# Fitting an antibody to the UPF0102 protein HY280_03645

A lysine on a strand of the target sits between two acidic side chains of the starting antibody, one from each chain. To one side of it lies a charged helix, and to the other a patch of valine and leucines bordered by more lysines. The target is the UPF0102 protein HY280_03645 from a Nitrospinota bacterium, possibly just one domain of it, and the binder is an antibody Fv.

Target sequence: MFEFLKKFKQKALVYGKSSEKTAEKYLRKKGYKIVETNYRCKKGEIDIIALHKKYLVFCEVKARRNQTYGSALEAVTPSKIRKIRLTAEDYLLKKNLKDADCRFDVLTIDETPDGTRMELITNAF

Starting antibody: VH: EVQLQQSGAELVRPGASVKLSCTASGFTITRFLIHWVKQRPEQGLEWIGRIIPMLNLTRYAPKFQDKATITADTSSNTAYLQLSSLTSEDTAVYYCTREDPSLGGGLDYWGQGTTLTVSS VL: DIQMTQTTSSLSASLGDRVTISCRASQDIDDLLNWYQQKPDGTVKLLIYYANKLYSGVPSRFSGSGSGTDYSLTISNLEQEDIATYFCQQDTEFGSTFGGGTKLEIK

Here is the predicted structure of the unmutated complex.
């Protein structure tokens, strides 16, 4: 049992890191400068913090393993949006960044049998 | 014309602190990153750290975490490197250089360097 | 910390030669690799950024290649002005490091 849980957690960790590395490469090619990844506080977490066009960008990465074609991409829930906003406020306060122009982006990654599809939604919320 | 003009040579005693300056012209430092690089005589380039002046956000190489302090003054378009508790190991040329965050990397303009000599 | 290794510390070549300078990262750096030229007088210039992109104003005889952990700078048709030391640099969100440099001399 203990060994099974270790293997399962390790597999999930490797998949999550692969999706984050893919997201980072995509954003860099779109002119983003990655500043920090996986920022966490008591209020939540933010996957990627970056600079883009003078904005400090807080980016949520949604990775899906979808085996059915034509599935709609899920929107970020209101609860998740609130957590992301609170976590961004924590970051701004900790870094003393009262005057930064901020933006919230969403990057979706759909991994299908036909390949990986990515959609970047700037100023998503 | 883009330029980074660094302060003049410094001769300081061991144990003292020094503050080196780097003034930009032809661009506004708030739109860029400013990096500092050390080069001891006949040795390679060694990254000290950088600042994002718009955010006042710094990052340092582990070796310099307790040695260097990087600041910026956007009103004078100037970045600074402060070095503390100086030893002979700090004798080097110090470069400031800029990064355009939209390029995906690269330090495209370099200052002329400031020679720091630490001697008793 | 990501180490950048340039195993060749110096090399000598003739005018018109083609040379390749290697750089290895201790881990995958996602093409976040830059190349610099430092002239004997100390001036430093960016040559290549993002592994293979030629910086504006740099002669096309310079090119970059590689991916993952292994990267190279190629200088074709060497000219007298290419006497310099060449450095690679990685720059990720974890910080930056330079390679040890490769000094190029022309006979």
């Amino acid at each position: 049992m203990f060994e099974f849980l270790k293997k399962f957690k390790q597999k999930a960790l490797v998949y999550g890191k692969s999706s984050e590395k893919t997201a980072e490469k995509y954003l860099r090619k779109k002119g983003y400068k990655i500043v920090e990844t996986n920022y966490r506080c008591k209020k939540g977490e933010i996957d990627i913090i970056a600079l883009h066009k003078k904005y400090l960008v807080f980016c949520e990465v949604k990775a899906r393993r979808n085996q059915t074609y034509g599935s709609a991409l899920e929107a970020v829930t209101p609860s998740k949006i609130r957590k992301i906003r609170l976590t961004a406020e924590d970051y701004l306060l900790k870094k003393n960044l009262k005057d930064a122009d901020c933006r919230f982006d969403v990057l979706t990654i759909d991994e299908t049998p036909d390949g990986t599809r990515m959609e970047l939604i700037t100023n998503a919320f | 014309e883009v330029q980074l003009q660094q302060s003049g040579a410094e001769l300081v005693r061991p144990g003292a602190s020094v503050k080196l300056s780097c003034t930009a012209s032809g661009f506004t430092i708030t739109r860029f990153l400013i990096h500092w690089v050390k080069q001891r005589p006949e040795q390679g380039l060694e990254w000290i750290g950088r600042i994002i002046p718009m955010l006042n956000l710094t990052r340092y190489a582990p070796k310099f975490q307790d040695k260097a302090t990087i600041t910026a003054d956007t009103s004078s378009n100037t970045a600074y490197l402060q070095l503390s508790s100086l030893t002979s190991e700090d004798t080097a040329v110090y470069y400031c250089t800029r990064e355009d965050p939209s390029l995906g990397g690269g330090l495209d303009y370099w200052g002329q360097g400031t020679t720091l000599t630490v001697s008793s | 910390d990501i180490q950048m290794t340039q195993t060749t510390s110096s090399l000598s070549a003739s005018l018109g030669d083609r040379v390749t300078i290697s750089c290895r990262a201790s881990q995958d750096i996602d093409d976040l690799l830059n190349w610099y030229q430092q002239k004997p007088d100390g001036t430093v210039k960016l040559l290549i950024y993002y592994a293979n992109k030629l910086y504006s104003g740099v002669p096309s005889r310079f090119s970059g290649s590689g991916s993952g952990t292994d990267y190279s700078l190629t200088i074709s048709n060497l000219e007298q002005e290419d006497i310099a030391t060449y450095f690679c640099q990685q720059d990720t969100e974890f910080g930056s490091t330079f390679g040890g440099g490769t000094k190029l001399e022309i006979k």

All structures and binding effects here are model predictions, and experiments might tell a different story. Antibody residues carry H: for heavy or L: for light and are numbered sequentially along each chain, while target residues have no prefix. Each candidate is built from, and compared with, the best design so far, called the parent.

## The loops around Lys33

What does H:S102I do in CDR-H3? It is predicted to weaken binding. The serine only grazes Gly31, whereas isoleucine rests against Lys53. The added contact does not explain the decline, though a branched, oily side chain may be awkward beside a charged loop. The starting design remains the parent.

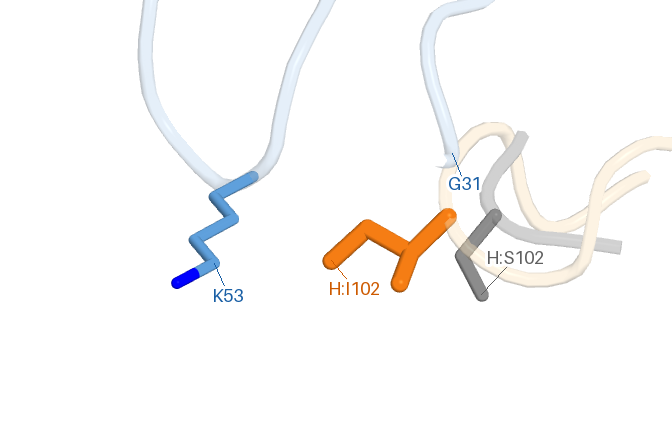
H:S102I near Gly31 and Lys53, with the old side chain in gray, the new one in orange and target residues in blue. In every panel, a dashed line is a polar contact in that particular model; only those that persist from model to model count as bonds in the text.

How does CDR-H1 respond to H:L33F? This candidate ranks far lower and is dropped. H:Leu33 lightly brushes Lys33 and Leu51, and with phenylalanine the model cannot place the antibody with confidence. Perhaps the rigid ring needs more room than there is, so a light contact should not be mistaken for empty space.

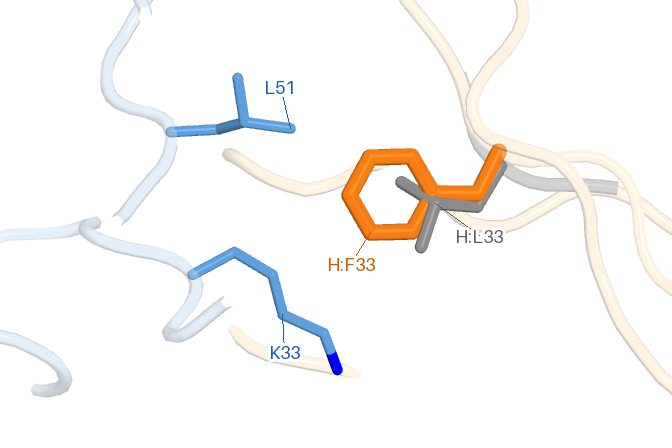
H:L33F with the target's Lys33 and Leu51.

What about H:L57P in CDR-H2? It is predicted to weaken binding sharply, so leucine stays. H:Leu57 lies against Lys95, but the proline version yields no reliable pose. Proline restricts the backbone and lacks an amide hydrogen, which could distort the whole loop.

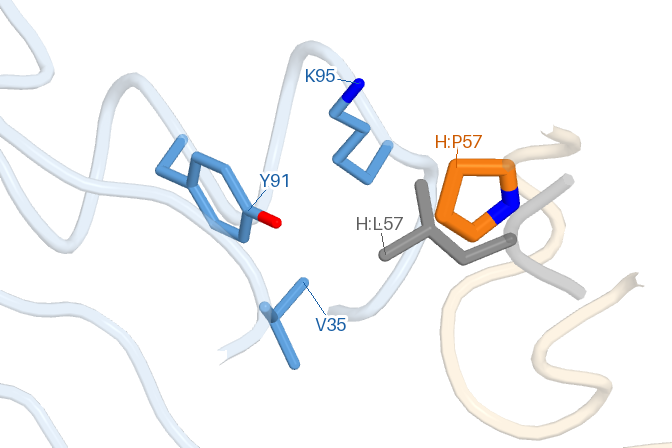
H:L57P with the target's Val35, Tyr91 and Lys95.

And taking a proline out of CDR-H3, with H:P101G? The ranking is about the same, and the parent is kept. Proline leans on Lys33, while glycine only skims Gly31, Tyr32 and Lys33. H:Leu33 and H:Glu99 now press against that lysine, and H:Leu55 reaches Val35. These gains may offset the losses, which include H:Leu57's contact with Lys95 and L:Asp30's salt bridge to Arg28.

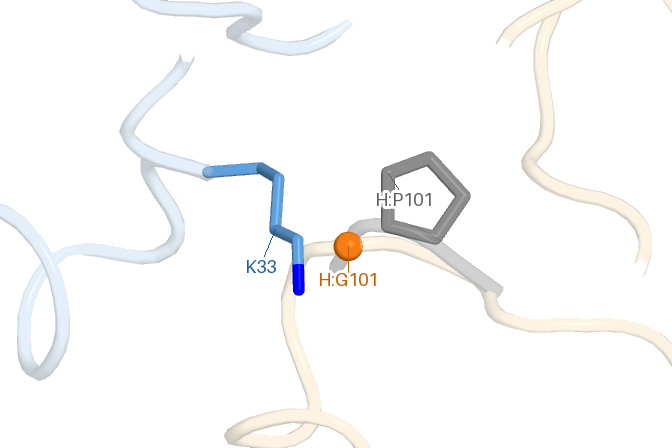
H:P101G beside the target's Lys33.

Where does L:L32A, in CDR-L1, leave the design? It ranks lower and is set aside. Leucine lies along Arg28, whose stalk offers a nonpolar surface despite its charged tip. Alanine holds no lasting contact with the target and is probably too short. H:Leu33 settles against Lys33, apparently without making up the difference.

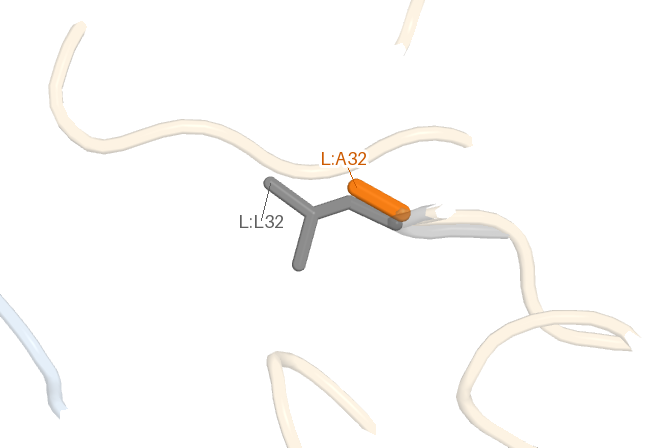
L:L32A, with the old binder laid onto the new pose and no target residue near enough to draw.

## From CDR-H2 to the charged helix

Does removing one carbon through H:I52V matter? Predicted binding is essentially unchanged, so isoleucine stays. It nestles against Val35 and Leu51, which valine only just reaches. Its neighbours seem to compensate: H:Leu33 meets Lys33, H:Leu55 moves from Leu97 to Val35, and H:Leu57 moves from Lys95 to Glu36. Farther off, L:Asp30 loses its salt bridge to Lys25.

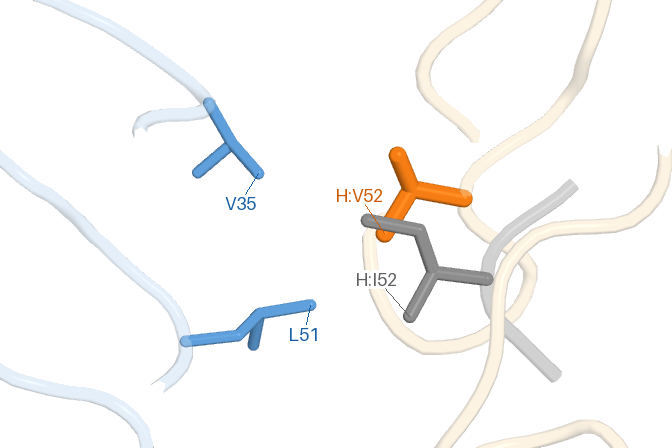
H:I52V with the target's Val35 and Leu51.

What happens with H:M54W, in the same loop? The mutation is predicted to strengthen binding, and this candidate becomes the parent. Methionine rests on Lys54, whereas tryptophan packs against Leu51. H:Leu55 also gains Ala100, though H:Ile52 lets go of Val35. The broad indole ring plausibly helps by covering a hydrophobic strand residue that methionine misses.

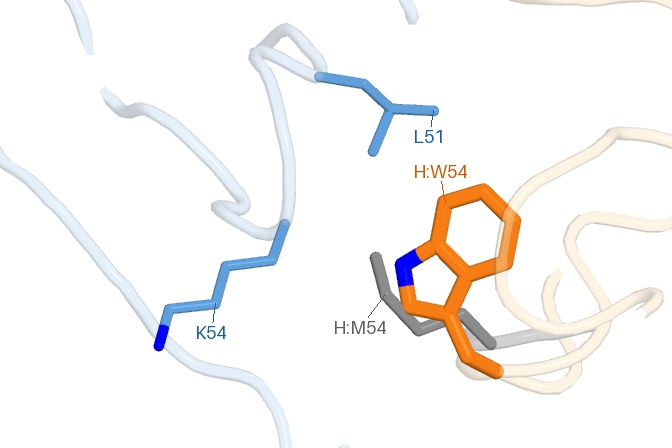
H:M54W with the target's Leu51 and Lys54.

Does H:R59K, also in CDR-H2, change anything? The candidate ranks about level with the parent and is not adopted. Arginine and lysine both make only glancing contact with Val35. With the charge preserved and so little contact at stake, the model may have little to tell them apart.

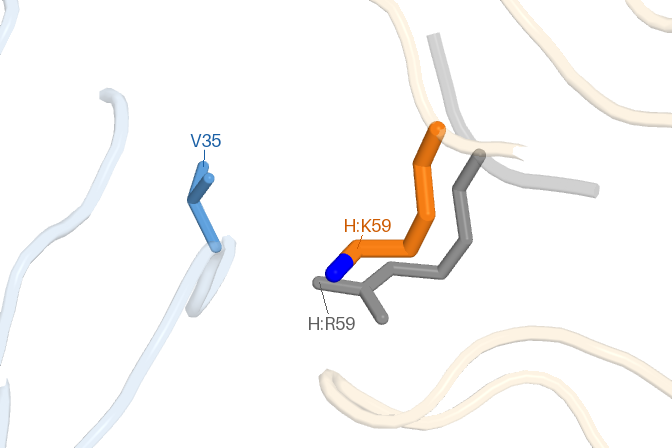
H:R59K near the target's Val35.

What comes of reversing a charge in CDR-L1 with L:D30K? It ranks higher and is carried forward. In the parent, aspartate forms salt bridges with Lys21 and Arg28 but sits near the like-charged Glu24. Lysine pairs with Glu24 and accepts Arg28 as a like-charged neighbour. Meanwhile L:Glu93 exchanges its Arg28 salt bridge for a hydrogen bond to Thr37. Tallying salt bridges would not foretell this result, but relieving the crowd of acids around Glu24 may account for it.

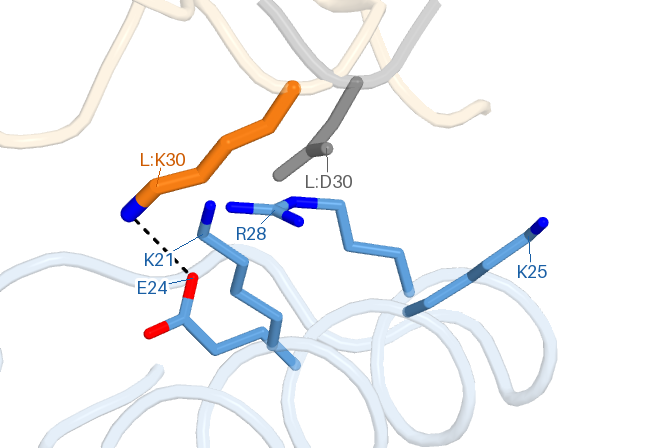
L:D30K with the target's Lys21, Glu24, Lys25 and Arg28.

How do H:R50W and H:L57Y fare together in CDR-H2? The pair is predicted to strengthen binding, and both enter the parent. Arginine scarcely reaches Val35, while tryptophan lies against it. Tyrosine keeps leucine's contacts with Lys95 and Leu97 and adds a hydrogen bond to Tyr91. H:Pro101 also gains Leu51. Covering a valine and pairing a hydroxyl both make chemical sense, but neither mutation can be credited alone.

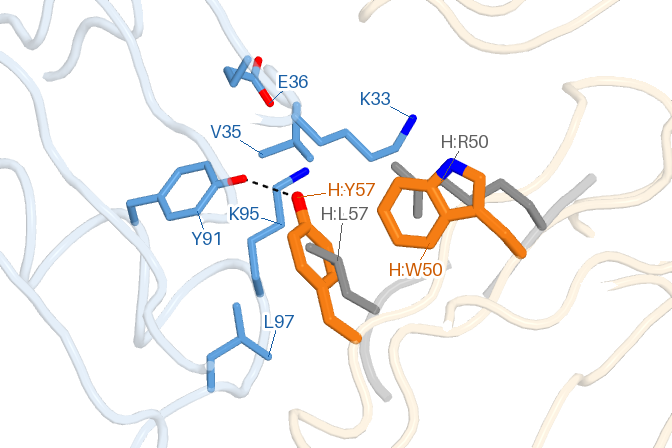
H:R50W and H:L57Y with the target's Lys33, Val35, Glu36, Tyr91, Lys95 and Leu97.

What if one aromatic replaces another, as in H:W54Y? The candidate ranks far lower, so tryptophan stays. In this parent, H:Trp54 touches both Leu51 and Lys54 and forms a hydrogen bond to the backbone of Lys54. Tyrosine retains only the packing on Lys54, much like the original methionine, and H:Pro101 loses Leu51 as well. The position seems to depend on the indole's particular reach and shape.

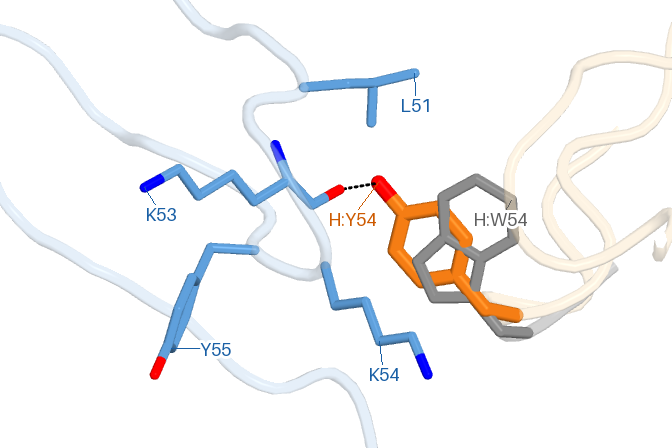
H:W54Y with the target's Leu51, Lys53, Lys54 and Tyr55.

## The light chain near Glu24

What does the charge reversal L:E93K bring to CDR-L3? It is predicted to weaken binding and is left out. Glutamate, although close to Glu24, lies along Ile34, Val35 and Thr37. Lysine forms a salt bridge with Glu24 and packs and hydrogen-bonds with Thr37, but leaves the other two. L:Lys30 loses its own bridge to Glu24, and L:Asp28 its bridge to Lys21. The two antibody lysines may be competing for one partner.

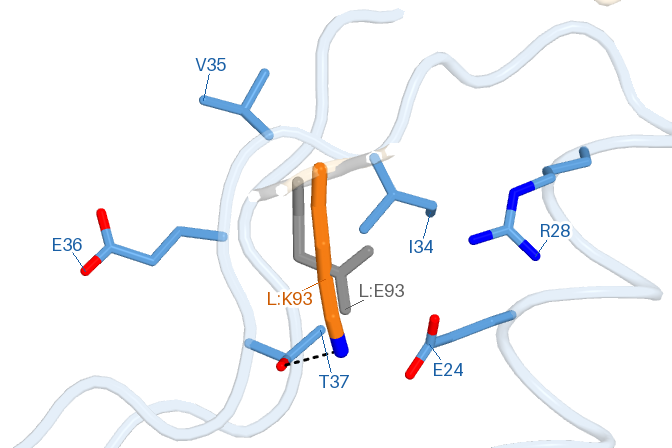
L:E93K with the target's Glu24, Arg28, Ile34, Val35, Glu36 and Thr37.

How does L:L32Y compare? It leaves predicted binding about where it was, and leucine is retained. Tyrosine trades the packing on Arg28 for a hydrogen bond to Glu24, while L:Tyr50 takes over at Arg28 and L:Lys30 touches Lys21. In the heavy chain, H:Tyr57 replaces H:Trp50 on Val35, and H:Arg59 moves away from both Glu36 and Lys95. Unlike alanine, tyrosine leaves Arg28 with a partner, which may be why it is tolerated.

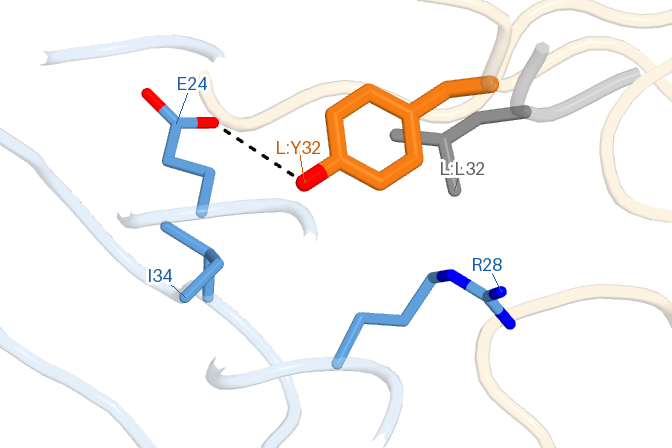
L:L32Y with the target's Glu24, Arg28 and Ile34.

## CDR-H2 around Leu51

What follows when H:W54K is combined with H:Y57L? Predicted binding weakens greatly, and neither is kept. Lysine gives up tryptophan's hold on Leu51 and Lys54 and finds no stable partner, perhaps repelled by the target's lysines. Leucine still touches Lys95 and Leu97 but cannot hydrogen-bond to Tyr91. Contacts with Lys33, Ile34 and Val35 also slip elsewhere. The H:W54Y result makes the loss of tryptophan a likely contributor, though this pair cannot apportion the blame.

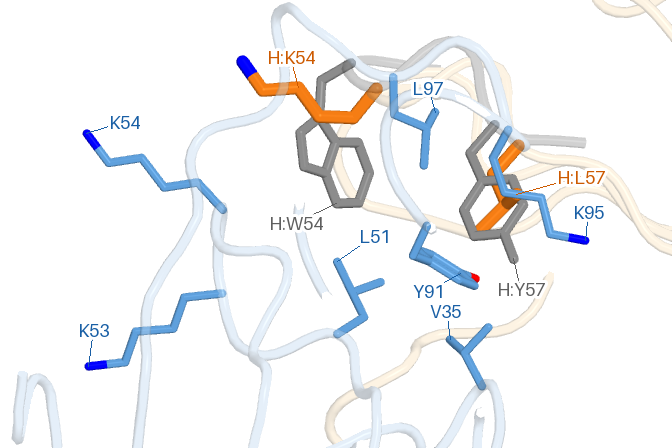
H:W54K and H:Y57L with the target's Val35, Leu51, Lys53, Lys54, Tyr91, Lys95 and Leu97.

What is the effect of H:I52Y? It ranks lower, leaving the parent in place. Tyrosine keeps isoleucine's contact with Leu51 and adds a hydrogen bond to the backbone of Lys53. H:Trp50 gains Leu51 and H:Leu55 gains Tyr55, but H:Trp54 shifts toward Lys53, losing both Leu51 and its backbone hydrogen bond. H:Tyr57 also leaves Lys95. The bulky ring appears to push its neighbours out of position.

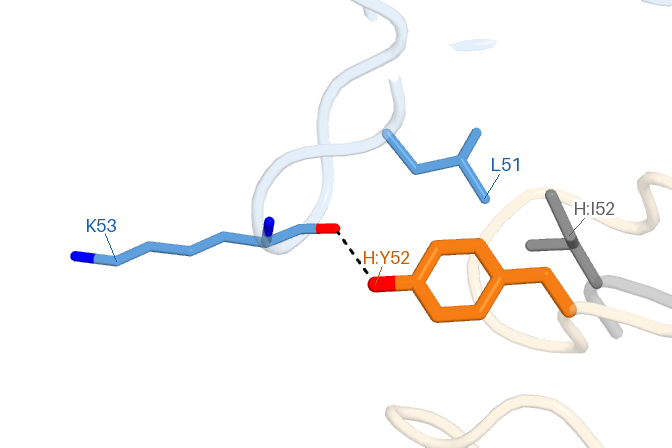
H:I52Y with the target's Leu51 and Lys53.

And what of H:L55Y? This mutation is predicted to weaken binding and is not taken up. Like leucine, tyrosine rests on Ala100, and it adds hydrogen bonds to the backbones of Lys54 and Asp101. However, H:Trp54 loses both its packing and its hydrogen bond at Lys54. The new bonds may be worth less than the tryptophan contacts they displace.

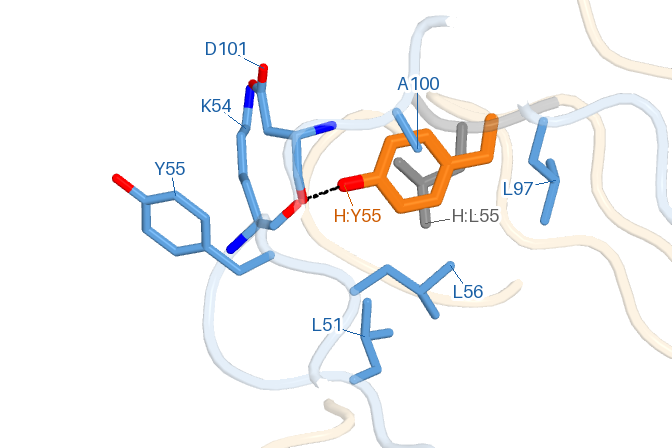
H:L55Y with the target's Leu51, Lys54, Tyr55, Leu56, Leu97, Ala100 and Asp101.

## What this target wants

The best design carries H:R50W, H:M54W, H:L57Y and L:D30K. It ranks far higher than the starting antibody, and its interface is predicted with confidence.

Final antibody: VH: EVQLQQSGAELVRPGASVKLSCTASGFTITRFLIHWVKQRPEQGLEWIGWIIPWLNYTRYAPKFQDKATITADTSSNTAYLQLSSLTSEDTAVYYCTREDPSLGGGLDYWGQGTTLTVSS VL: DIQMTQTTSSLSASLGDRVTISCRASQDIKDLLNWYQQKPDGTVKLLIYYANKLYSGVPSRFSGSGSGTDYSLTISNLEQEDIATYFCQQDTEFGSTFGGGTKLEIK

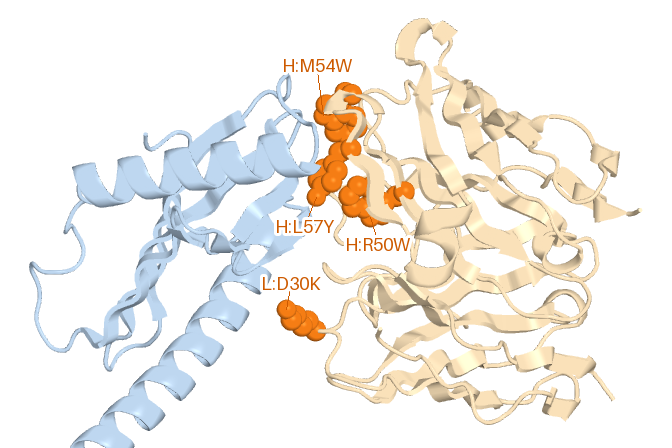
The whole final complex, with the target in pale blue, the binder in pale orange and side chains that differ from the start as orange spheres.

The predictions favor a largely aromatic and hydrophobic CDR-H2. The clearest preference is for H:Trp54, which covers Leu51 and bonds to the backbone of Lys54. Beside it, H:Ile52 and H:Leu55 do better than tyrosines at either position. H:Trp50 on Val35 and H:Tyr57 against Tyr91, Lys95 and Leu97 are supported as a pair.

Around Lys33, the modelled interface keeps the salt bridges from H:Glu99 and L:Asp91, which are never varied, along with packing from H:Leu33 and H:Pro101. On the helix, the predictions favor L:Lys30 as the partner for Glu24 and a side chain longer than alanine at L:32. They also favor keeping L:Glu93 along the strand from Ile34 to Thr37.

The model disfavors phenylalanine at H:33, tyrosine at H:54, proline at H:57, isoleucine at H:102 and a second lysine aimed at Glu24. Above all, it suggests judging a new hydrogen bond or salt bridge by what the neighbouring residues give up to make room for it.